Biochemist: The target is an AraC family transcriptional regulator from Paenibacillaceae.

Target sequence: MAFFQDFLTQSAALFQHKKAESDHITSFVFDYVNRHFGSDLSLDIVSAKLNITGAYLSTYFKEKTGTTFTDYINSVRMSKAMELLKDTDLKIQDIAQLVGYYNVASFNRVFKKHSGLTPSEFRRTGSSTD

Starting binder: NNKKKNGNLKETVTEKDLKEIFKRLVKRLEKKGIKPDTVEGQEKIEDEVEEIMKDMEFAEYIVEDKLDLVGHIMLEEYKKYVQ

Predicted starting complex, target first:
């Protein structure tokens, strides 16, 4: 690939190599989090699976995706929580545990930050449609 | 090793750290009259835990990663304390 256009060809090859390495780590995190959102997803646990440090995973994931590792996990958990709020009569505290939070206080904080609504408000608003 | 270090910020939460967090938490909750019985009180307790961890100079990514667990531990210990 790096032959006629010195800068563009060499830059493209380097960019593709870096992209391939990035996709490995971020692809693992995306898959692992979506499969295990209800379980412990600490930096310690996930970075160990990748054989890297938690500090490295935190920096790498932020640089590659534009969102923090914890914010990504929370967004996946919030999507699942919204489904449960609409589709079930489960108590808010039970939904919090099912989607991986130790207590309802953490769940409520994250939910309001991500949706602008409390879980109860979201459930009430969502049920106004068919 | 792919380790990255942010000066002297704390990158782990030890048992000694948990004891110190609780000691500071009790002082704040008693001063502010925050109770553990309601969801609103529990959310305020989580806010106080987050501030304590920042004051103790934990790295920001550690605070984000550990606040749910540490907050849960602190809430359960405080319920016992005021019982």
């Amino acid at each position: 690939m790096a032959f006629f256009q010195d800068f563009l060809t060499q830059s493209a090859a380097l960019f593709q190599h870096k992209k391939a390495e990035s996709d490995h780590i971020t692809s693992f995190v995306f898959d692992y989090v979506n499969r295990h959102f209800g379980s412990d997803l600490s930096l310690d646990i996930v970075s160990a699976k990748l054989n890297i440090t938690g500090a490295y995973l935190s920096t790498y994931f932020k640089e590659k995706t534009g969102t923090t590792f914890t914010d990504y996990i929370n967004s996946v958990r919030m999507s699942k929580a919204m489904e449960l709020l609409k589709d079930t009569d489960l108590k808010i505290q039970d939904i919090a545990q099912l989607v991986g939070y130790y207590n309802v206080a953490s769940f409520n904080r994250v939910f309001k930050k991500h949706s602008g609504l409390t879980p109860s408000e979201f459930r009430r608003t969502g049920s106004s449609t068919d | 090793n792919n380790k990255k270090k942010n000066g002297n910020l704390k990158e782990t939460v030890t048992e000694k750290d948990l004891k110190e967090i609780f000691k500071r938490l009790v002082k704040r909750l008693e001063k502010k009259g925050i109770k553990p019985d309601t969801v609103e009180g529990q959310e305020k307790i989580e806010d106080e835990v987050e501030e304590i961890m920042k004051d103790m100079e934990f790295a920001e990514y550690i605070v984000e990663d550990k606040l749910d667990l540490v907050g849960h531990i602190m809430l359960e210990e405080y319920k016992k304390y005021v019982q």

Structural biologist: Every structure and outcome here is computed, not measured in an assay.

Biochemist: Any binding benefit from swapping the binder's glutamate 64 to asparagine?

Structural biologist: None. It's a predicted liability. Glu64, on the binder's fourth helix, hydrogen-bonds to the target's Thr68 and rests against Thr70. Asparagine keeps only the Thr70 contact. It also lacks the negative charge, which may be the loss that matters.

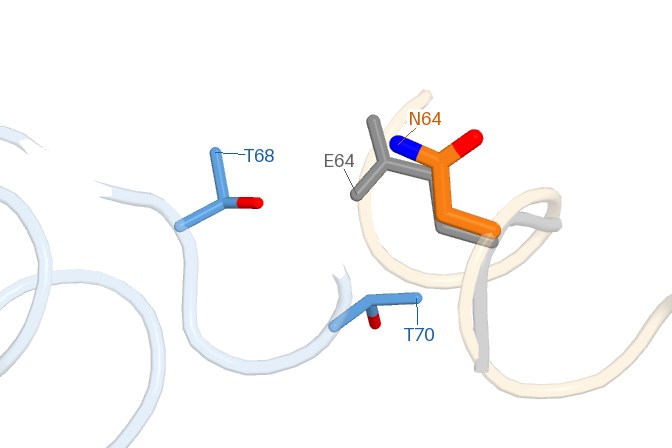
Binder glutamate 64 to asparagine near Thr68 and Thr70, with the old side chain gray, the new one orange and target residues blue. In every panel, a dashed line is a polar contact in that particular model; the text goes by what most predictions agree on, which may be fewer bonds.

Biochemist: Rate leucine 67 to tyrosine plus histidine 72 to glutamine: helps, hurts, or neutral?

Structural biologist: Hurts badly, in the prediction. Leu67 grazes the target's Arg109, and tyrosine merely brushes that and Val110. Gln72 keeps histidine's contact with the target's Tyr102 and hydrogen-bonds to Asn103. But the binder shifts position, and I can't separate the swaps' effects.

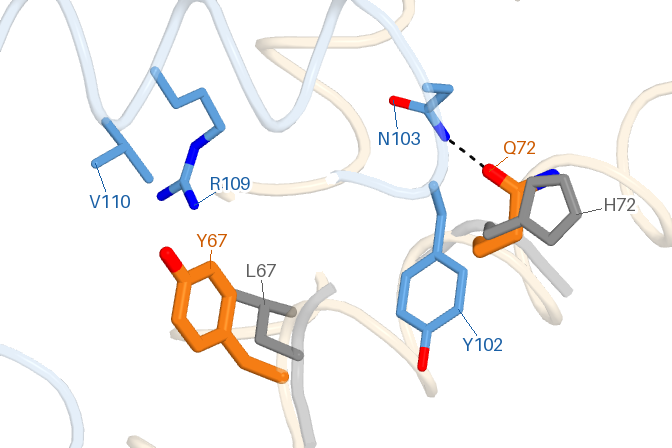
Leucine 67 to tyrosine and histidine 72 to glutamine, with target Tyr102, Asn103, Arg109 and Val110.

Biochemist: How would tyrosine 61 to serine change the interaction with the target?

Structural biologist: It's expected to weaken it. Tyr61, on the fourth helix, lies against the target's Leu43, Ala55 and Ser58. Serine hardly reaches Leu43 and Ser58, so it probably gives up surface with too little in return, even though the binder's Asp68 gains hydrogen bonds to the target's Asn103.

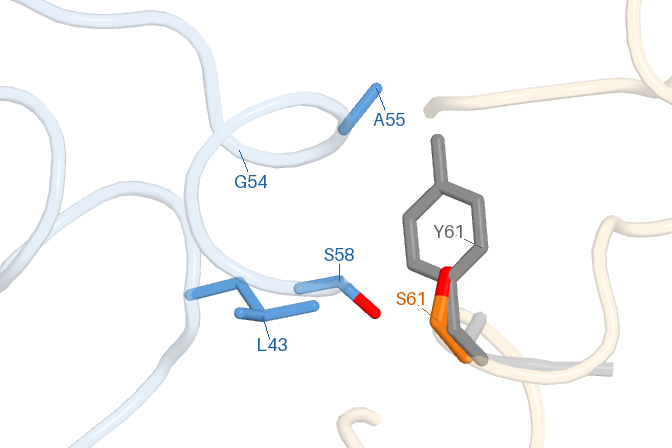
Tyrosine 61 to serine, with target Leu43, Ala55 and Ser58.

Biochemist: I need a binder at least as good as the running best. Does glutamate 43 to methionine clear that bar?

Structural biologist: Yes, and it's predicted to surpass it. Glu43, on the binder's third helix, touches the target's Ala105 and hydrogen-bonds to Asn108. Methionine trades that bond for contact across Ala105, Asn108 and Arg109, and the binder's Val39 now meets Asn108. A flexible, nonpolar chain seems to suit this helical surface. This becomes the running best.

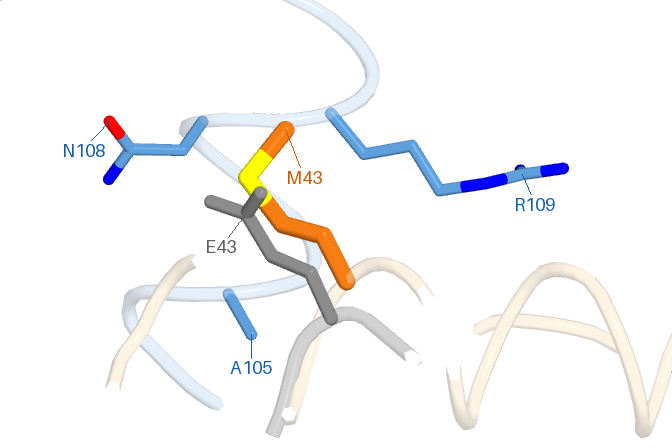
Glutamate 43 to methionine, with target Ala105, Asn108 and Arg109.

Biochemist: Any benefit from aspartate 65 to glutamate together with histidine 72 to glutamine?

Structural biologist: None. The pair is a large predicted liability. Asp65 nestles against the target's Ser42 and Leu43, hydrogen-bonding to the Leu43 backbone; glutamate keeps only Ser42. His72 touches the target's Tyr102 and here bonds to Asn103, whereas glutamine just touches Asn103. The binder's Tyr61 also leaves the target's Ala55, and Lys66 loses its salt bridge to the target's Asp44. Either swap could be responsible.

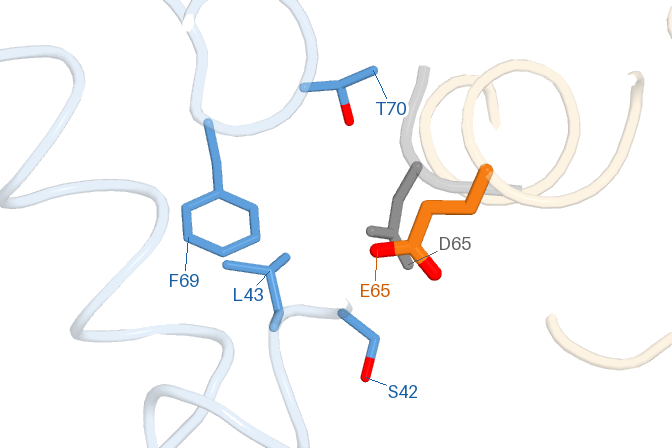
Aspartate 65 to glutamate, with target Ser42 and Leu43.

Biochemist: Does glutamate 46 to lysine help, hurt, or do neither?

Structural biologist: It's predicted to hurt severely. Glu46, on the third helix, hydrogen-bonds to the target's Ser106 and forms a salt bridge with Arg109. With lysine, the binder has no reliable placement. Putting a positive charge beside that arginine plausibly turns attraction into repulsion.

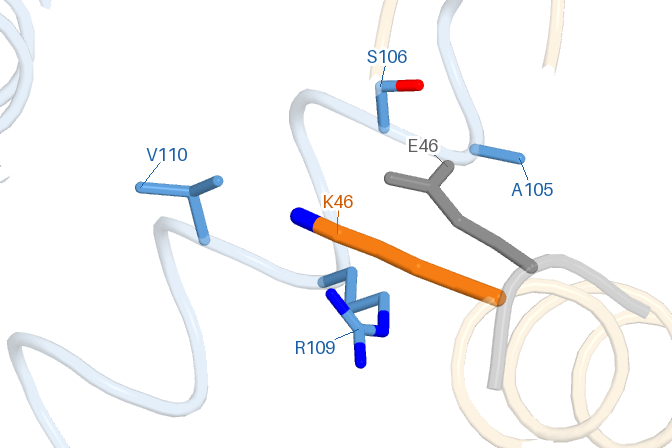
Glutamate 46 to lysine, overlaid on the earlier design's pose, with target Ser106 and Arg109.

Biochemist: What would aspartate 68 to glutamine do to the interaction?

Structural biologist: It's expected to strengthen it. The binder's Asp68 sits against the target's Tyr101 and Tyr102, hydrogen-bonding to the Tyr102 backbone and Ser106. Glutamine keeps the tyrosine contacts without those bonds, while the binder's Val39 gains the target's Ala105. Perhaps a neutral amide is cheaper to bury there than a charge. This swap carries forward.

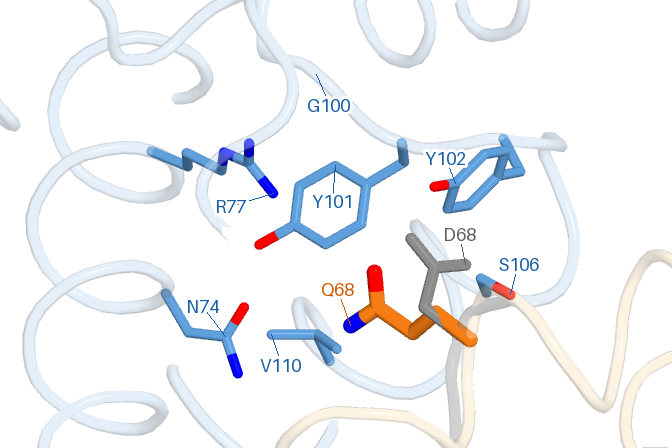
Aspartate 68 to glutamine, with target Tyr101, Tyr102 and Ser106.

Biochemist: Is a candidate with glutamate 64 to asparagine and glutamine 68 to leucine at least as good as the running best?

Structural biologist: No, it's predicted to fall far short. Glu64 was holding the target's Thr68 and Thr70, and Gln68 the tyrosine pair; now no dependable binding arrangement emerges. Asn64 was unfavorable earlier, but leucine's share is unknown.

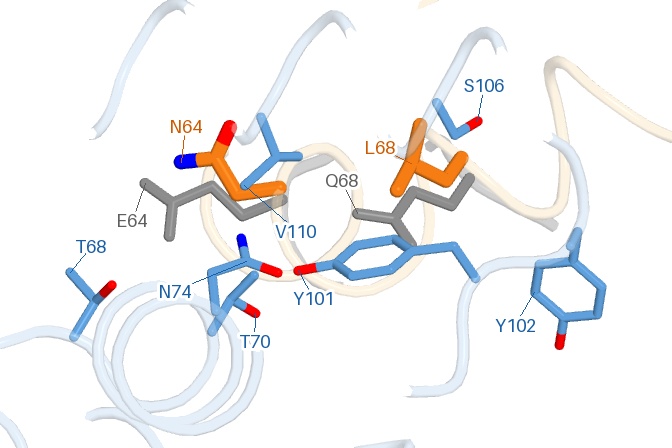
Glutamate 64 to asparagine and glutamine 68 to leucine, overlaid on the earlier pose, with target Thr68, Thr70, Tyr101 and Tyr102.

Biochemist: Any binding benefit from methionine 43 to tryptophan?

Structural biologist: None, it's a predicted setback. Tryptophan keeps the target's Asn108 and Arg109 and reaches Lys112, but leaves Ala105. The rigid ring may be too bulky to settle where methionine does.

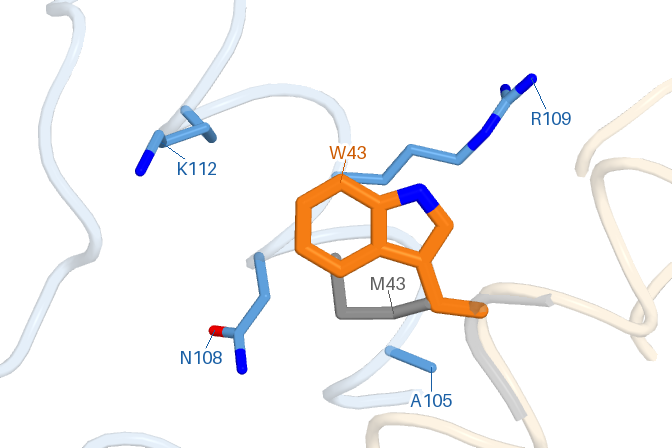
Methionine 43 to tryptophan, with target Ala105, Asn108, Arg109 and Lys112.

Biochemist: Rate methionine 43 to leucine.

Structural biologist: Hurts a great deal, by the prediction. Leucine keeps the target's Ala105 and Arg109, and its backbone hydrogen-bonds to Arg109, but it misses Asn108. The binder's Glu46 loses close packing with Ser106 and Arg109, and Glu50 loses its salt bridge to Arg109. I infer that shape matters here, beyond being nonpolar.

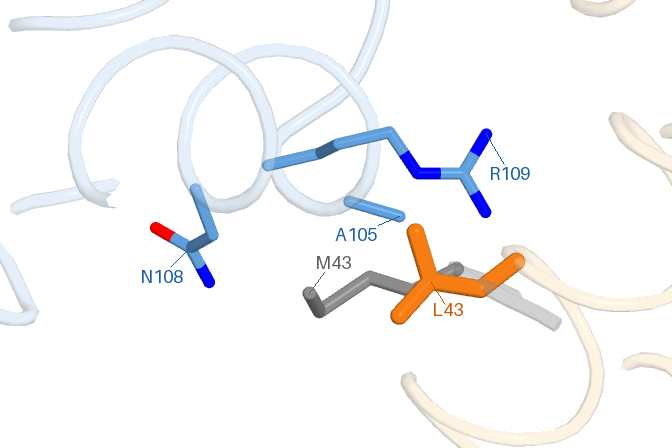
Methionine 43 to leucine, with target Ala105, Asn108 and Arg109.

Biochemist: How would aspartate 65 to glutamate, by itself, change the interaction?

Structural biologist: It's predicted to weaken it sharply. Yet glutamate retains the target's Ser42 and Leu43, including the backbone hydrogen bond, so the contacts don't explain the drop.

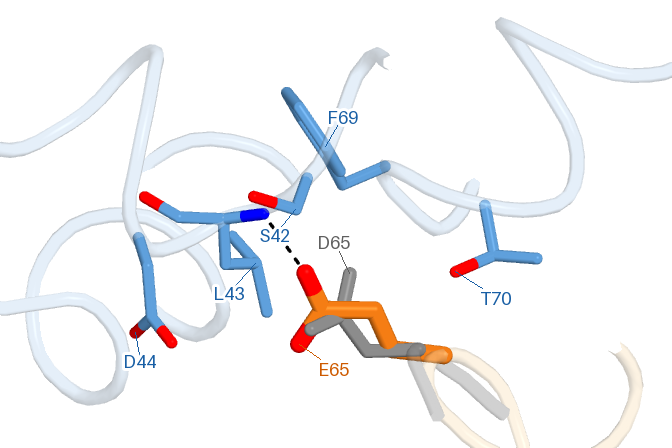
Aspartate 65 to glutamate, with target Ser42, Leu43 and Asp44.

Biochemist: Does tyrosine 61 to glutamate meet the bar set by the running best?

Structural biologist: Yes, it roughly matches it in the prediction, without replacing it. Glutamate keeps the target's Leu43 and Ser58 and gives up Ala55. The aromatic ring therefore seems dispensable, and glutamate's reach or charge may supply what serine couldn't.

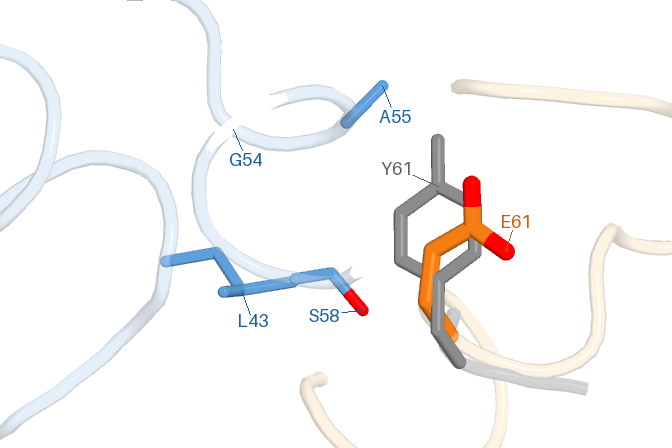
Tyrosine 61 to glutamate, with target Leu43, Ala55 and Ser58.

Biochemist: Any benefit from glycine 41 to asparagine with tyrosine 61 to aspartate?

Structural biologist: Yes, a predicted benefit. The binder's position 41, on the third helix, has no lasting target contact before or after. Asp61 gives up the target's Leu43 and Ala55 but hydrogen-bonds to Ser58, as a short carboxylate readily can with a hydroxyl. That may be the gain, though Asn41 could act through the binder's fold. Neither is isolated, and both join the running best.

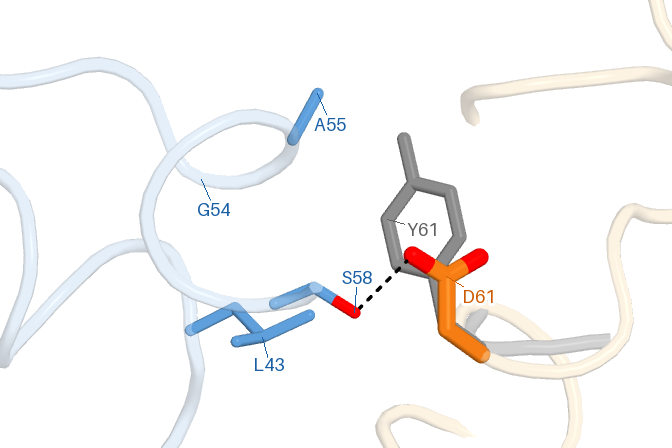
Tyrosine 61 to aspartate, with target Leu43, Ala55 and Ser58.

Biochemist: Glutamine 42 to lysine: helps, hurts, or neutral?

Structural biologist: Hurts, as modelled. The binder's Gln42 only skims the target's Ala105, while lysine sits firmly against it. Closer contact doesn't explain a loss, but added positive charge near the target's Arg109 might.

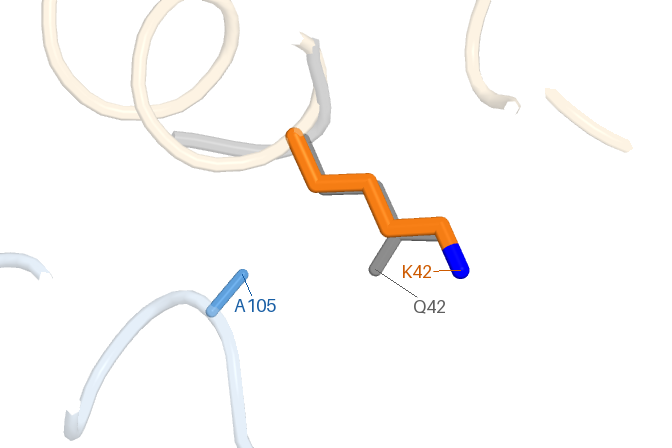
Glutamine 42 to lysine, with target Ala105.

Biochemist: With Asp61 in place, how would aspartate 65 to glutamate affect the interaction?

Structural biologist: It's expected to weaken it greatly. Glutamate loses the backbone bond and only grazes the target's Ser42, Leu43 and Thr70. The binder's Asp61 lets go of Ser58, and Lys66 of Asp44. The extra carbon may be hard to accommodate, although the disruption varies between candidates.

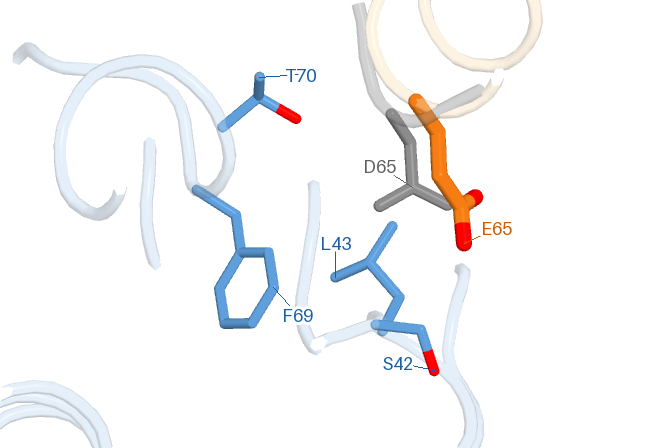
Aspartate 65 to glutamate, with target Ser42, Leu43 and Thr70.

Biochemist: Does aspartate 65 to glycine plus glutamine 68 to phenylalanine clear the bar?

Structural biologist: No, it's predicted to miss by a wide margin, with no trustworthy placement on the target. Glycine removes the side chain bonding to the target's Leu43 backbone. Phenylalanine replaces Gln68, which in the running best touches both tyrosines and now bonds to the Tyr102 backbone. I can't apportion the damage.

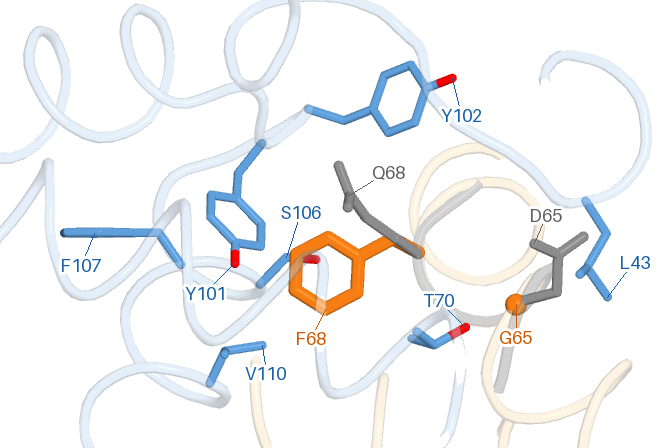
Aspartate 65 to glycine and glutamine 68 to phenylalanine, overlaid on the earlier pose, with target Leu43, Tyr101 and Tyr102.

Biochemist: Any binding benefit from aspartate 65 to leucine?

Structural biologist: None. It's a major predicted liability. Leucine touches the target's Leu43 but leaves Ser42, and its side chain cannot hydrogen-bond. The binder's Asp61 loses its snug fit to Ser58, and Lys66 its salt bridge to Asp44. Taken with glutamate, this suggests the site needs both aspartate's length and its polarity.

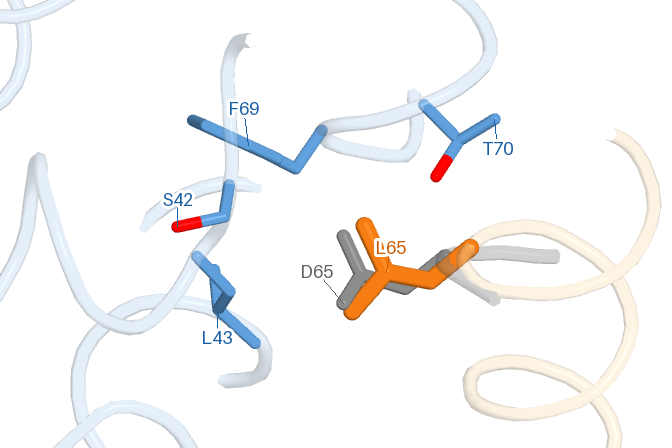
Aspartate 65 to leucine, with target Ser42 and Leu43.

Biochemist: How do you rate glutamate 64 to aspartate?

Structural biologist: Neutral in the prediction, so Glu64 stays. Aspartate keeps the target's Thr70, loses the Thr68 hydrogen bond and no longer crowds the like-charged Asp71. Asparagine lost that same bond and fared worse, which suggests negative charge matters more than the bond.

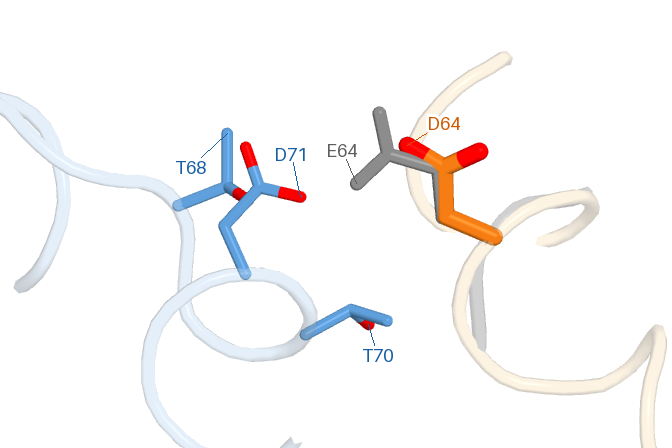
Glutamate 64 to aspartate, with target Thr68, Thr70 and Asp71.

Biochemist: Which candidate is best overall?

Structural biologist: The one carrying glycine 41 to asparagine, glutamate 43 to methionine, tyrosine 61 to aspartate and aspartate 68 to glutamine. It's predicted to bind far better than the start, with a confidently modelled interface.

Final binder: NNKKKNGNLKETVTEKDLKEIFKRLVKRLEKKGIKPDTVENQMKIEDEVEEIMKDMEFAEDIVEDKLQLVGHIMLEEYKKYVQ

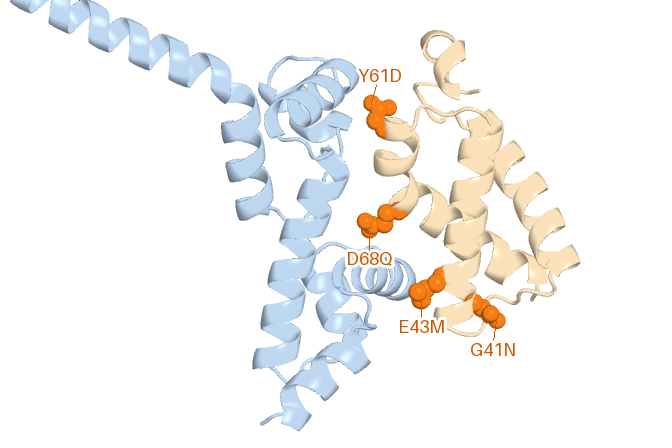
The final complex, with the target pale blue, the binder pale orange and side chains that differ from the start as orange spheres.

Biochemist: What does this target want from a binder?

Structural biologist: On the binder's third helix, the predictions favor acidic residues around the target's Arg109: Glu46, supported by Asp47 and Glu50. They favor slender, flexible methionine at 43, lying with Val39 along the target's Ala105 and Asn108.

On the fourth helix, they favor aspartate specifically at 65, against the target's Leu43 backbone, with Lys66 pairing with the target's Asp44. Position 64 suits either acid. Position 61 accepts tyrosine or glutamate, and does best as aspartate facing the target's Ser58, at least alongside Asn41. Neutral, polar Gln68 suits the target's Tyr101 and Tyr102, with Leu69 and His72 also covering Tyr102.

They disfavor lysine at 42 or 46, leucine or tryptophan at 43, serine at 61, asparagine at 64, and glutamate or leucine at 65. Tyrosine at 67, leucine or phenylalanine at 68, glycine at 65 and glutamine at 72 appear only in unfavorable pairs, so they warrant caution, though their individual effects are unknown.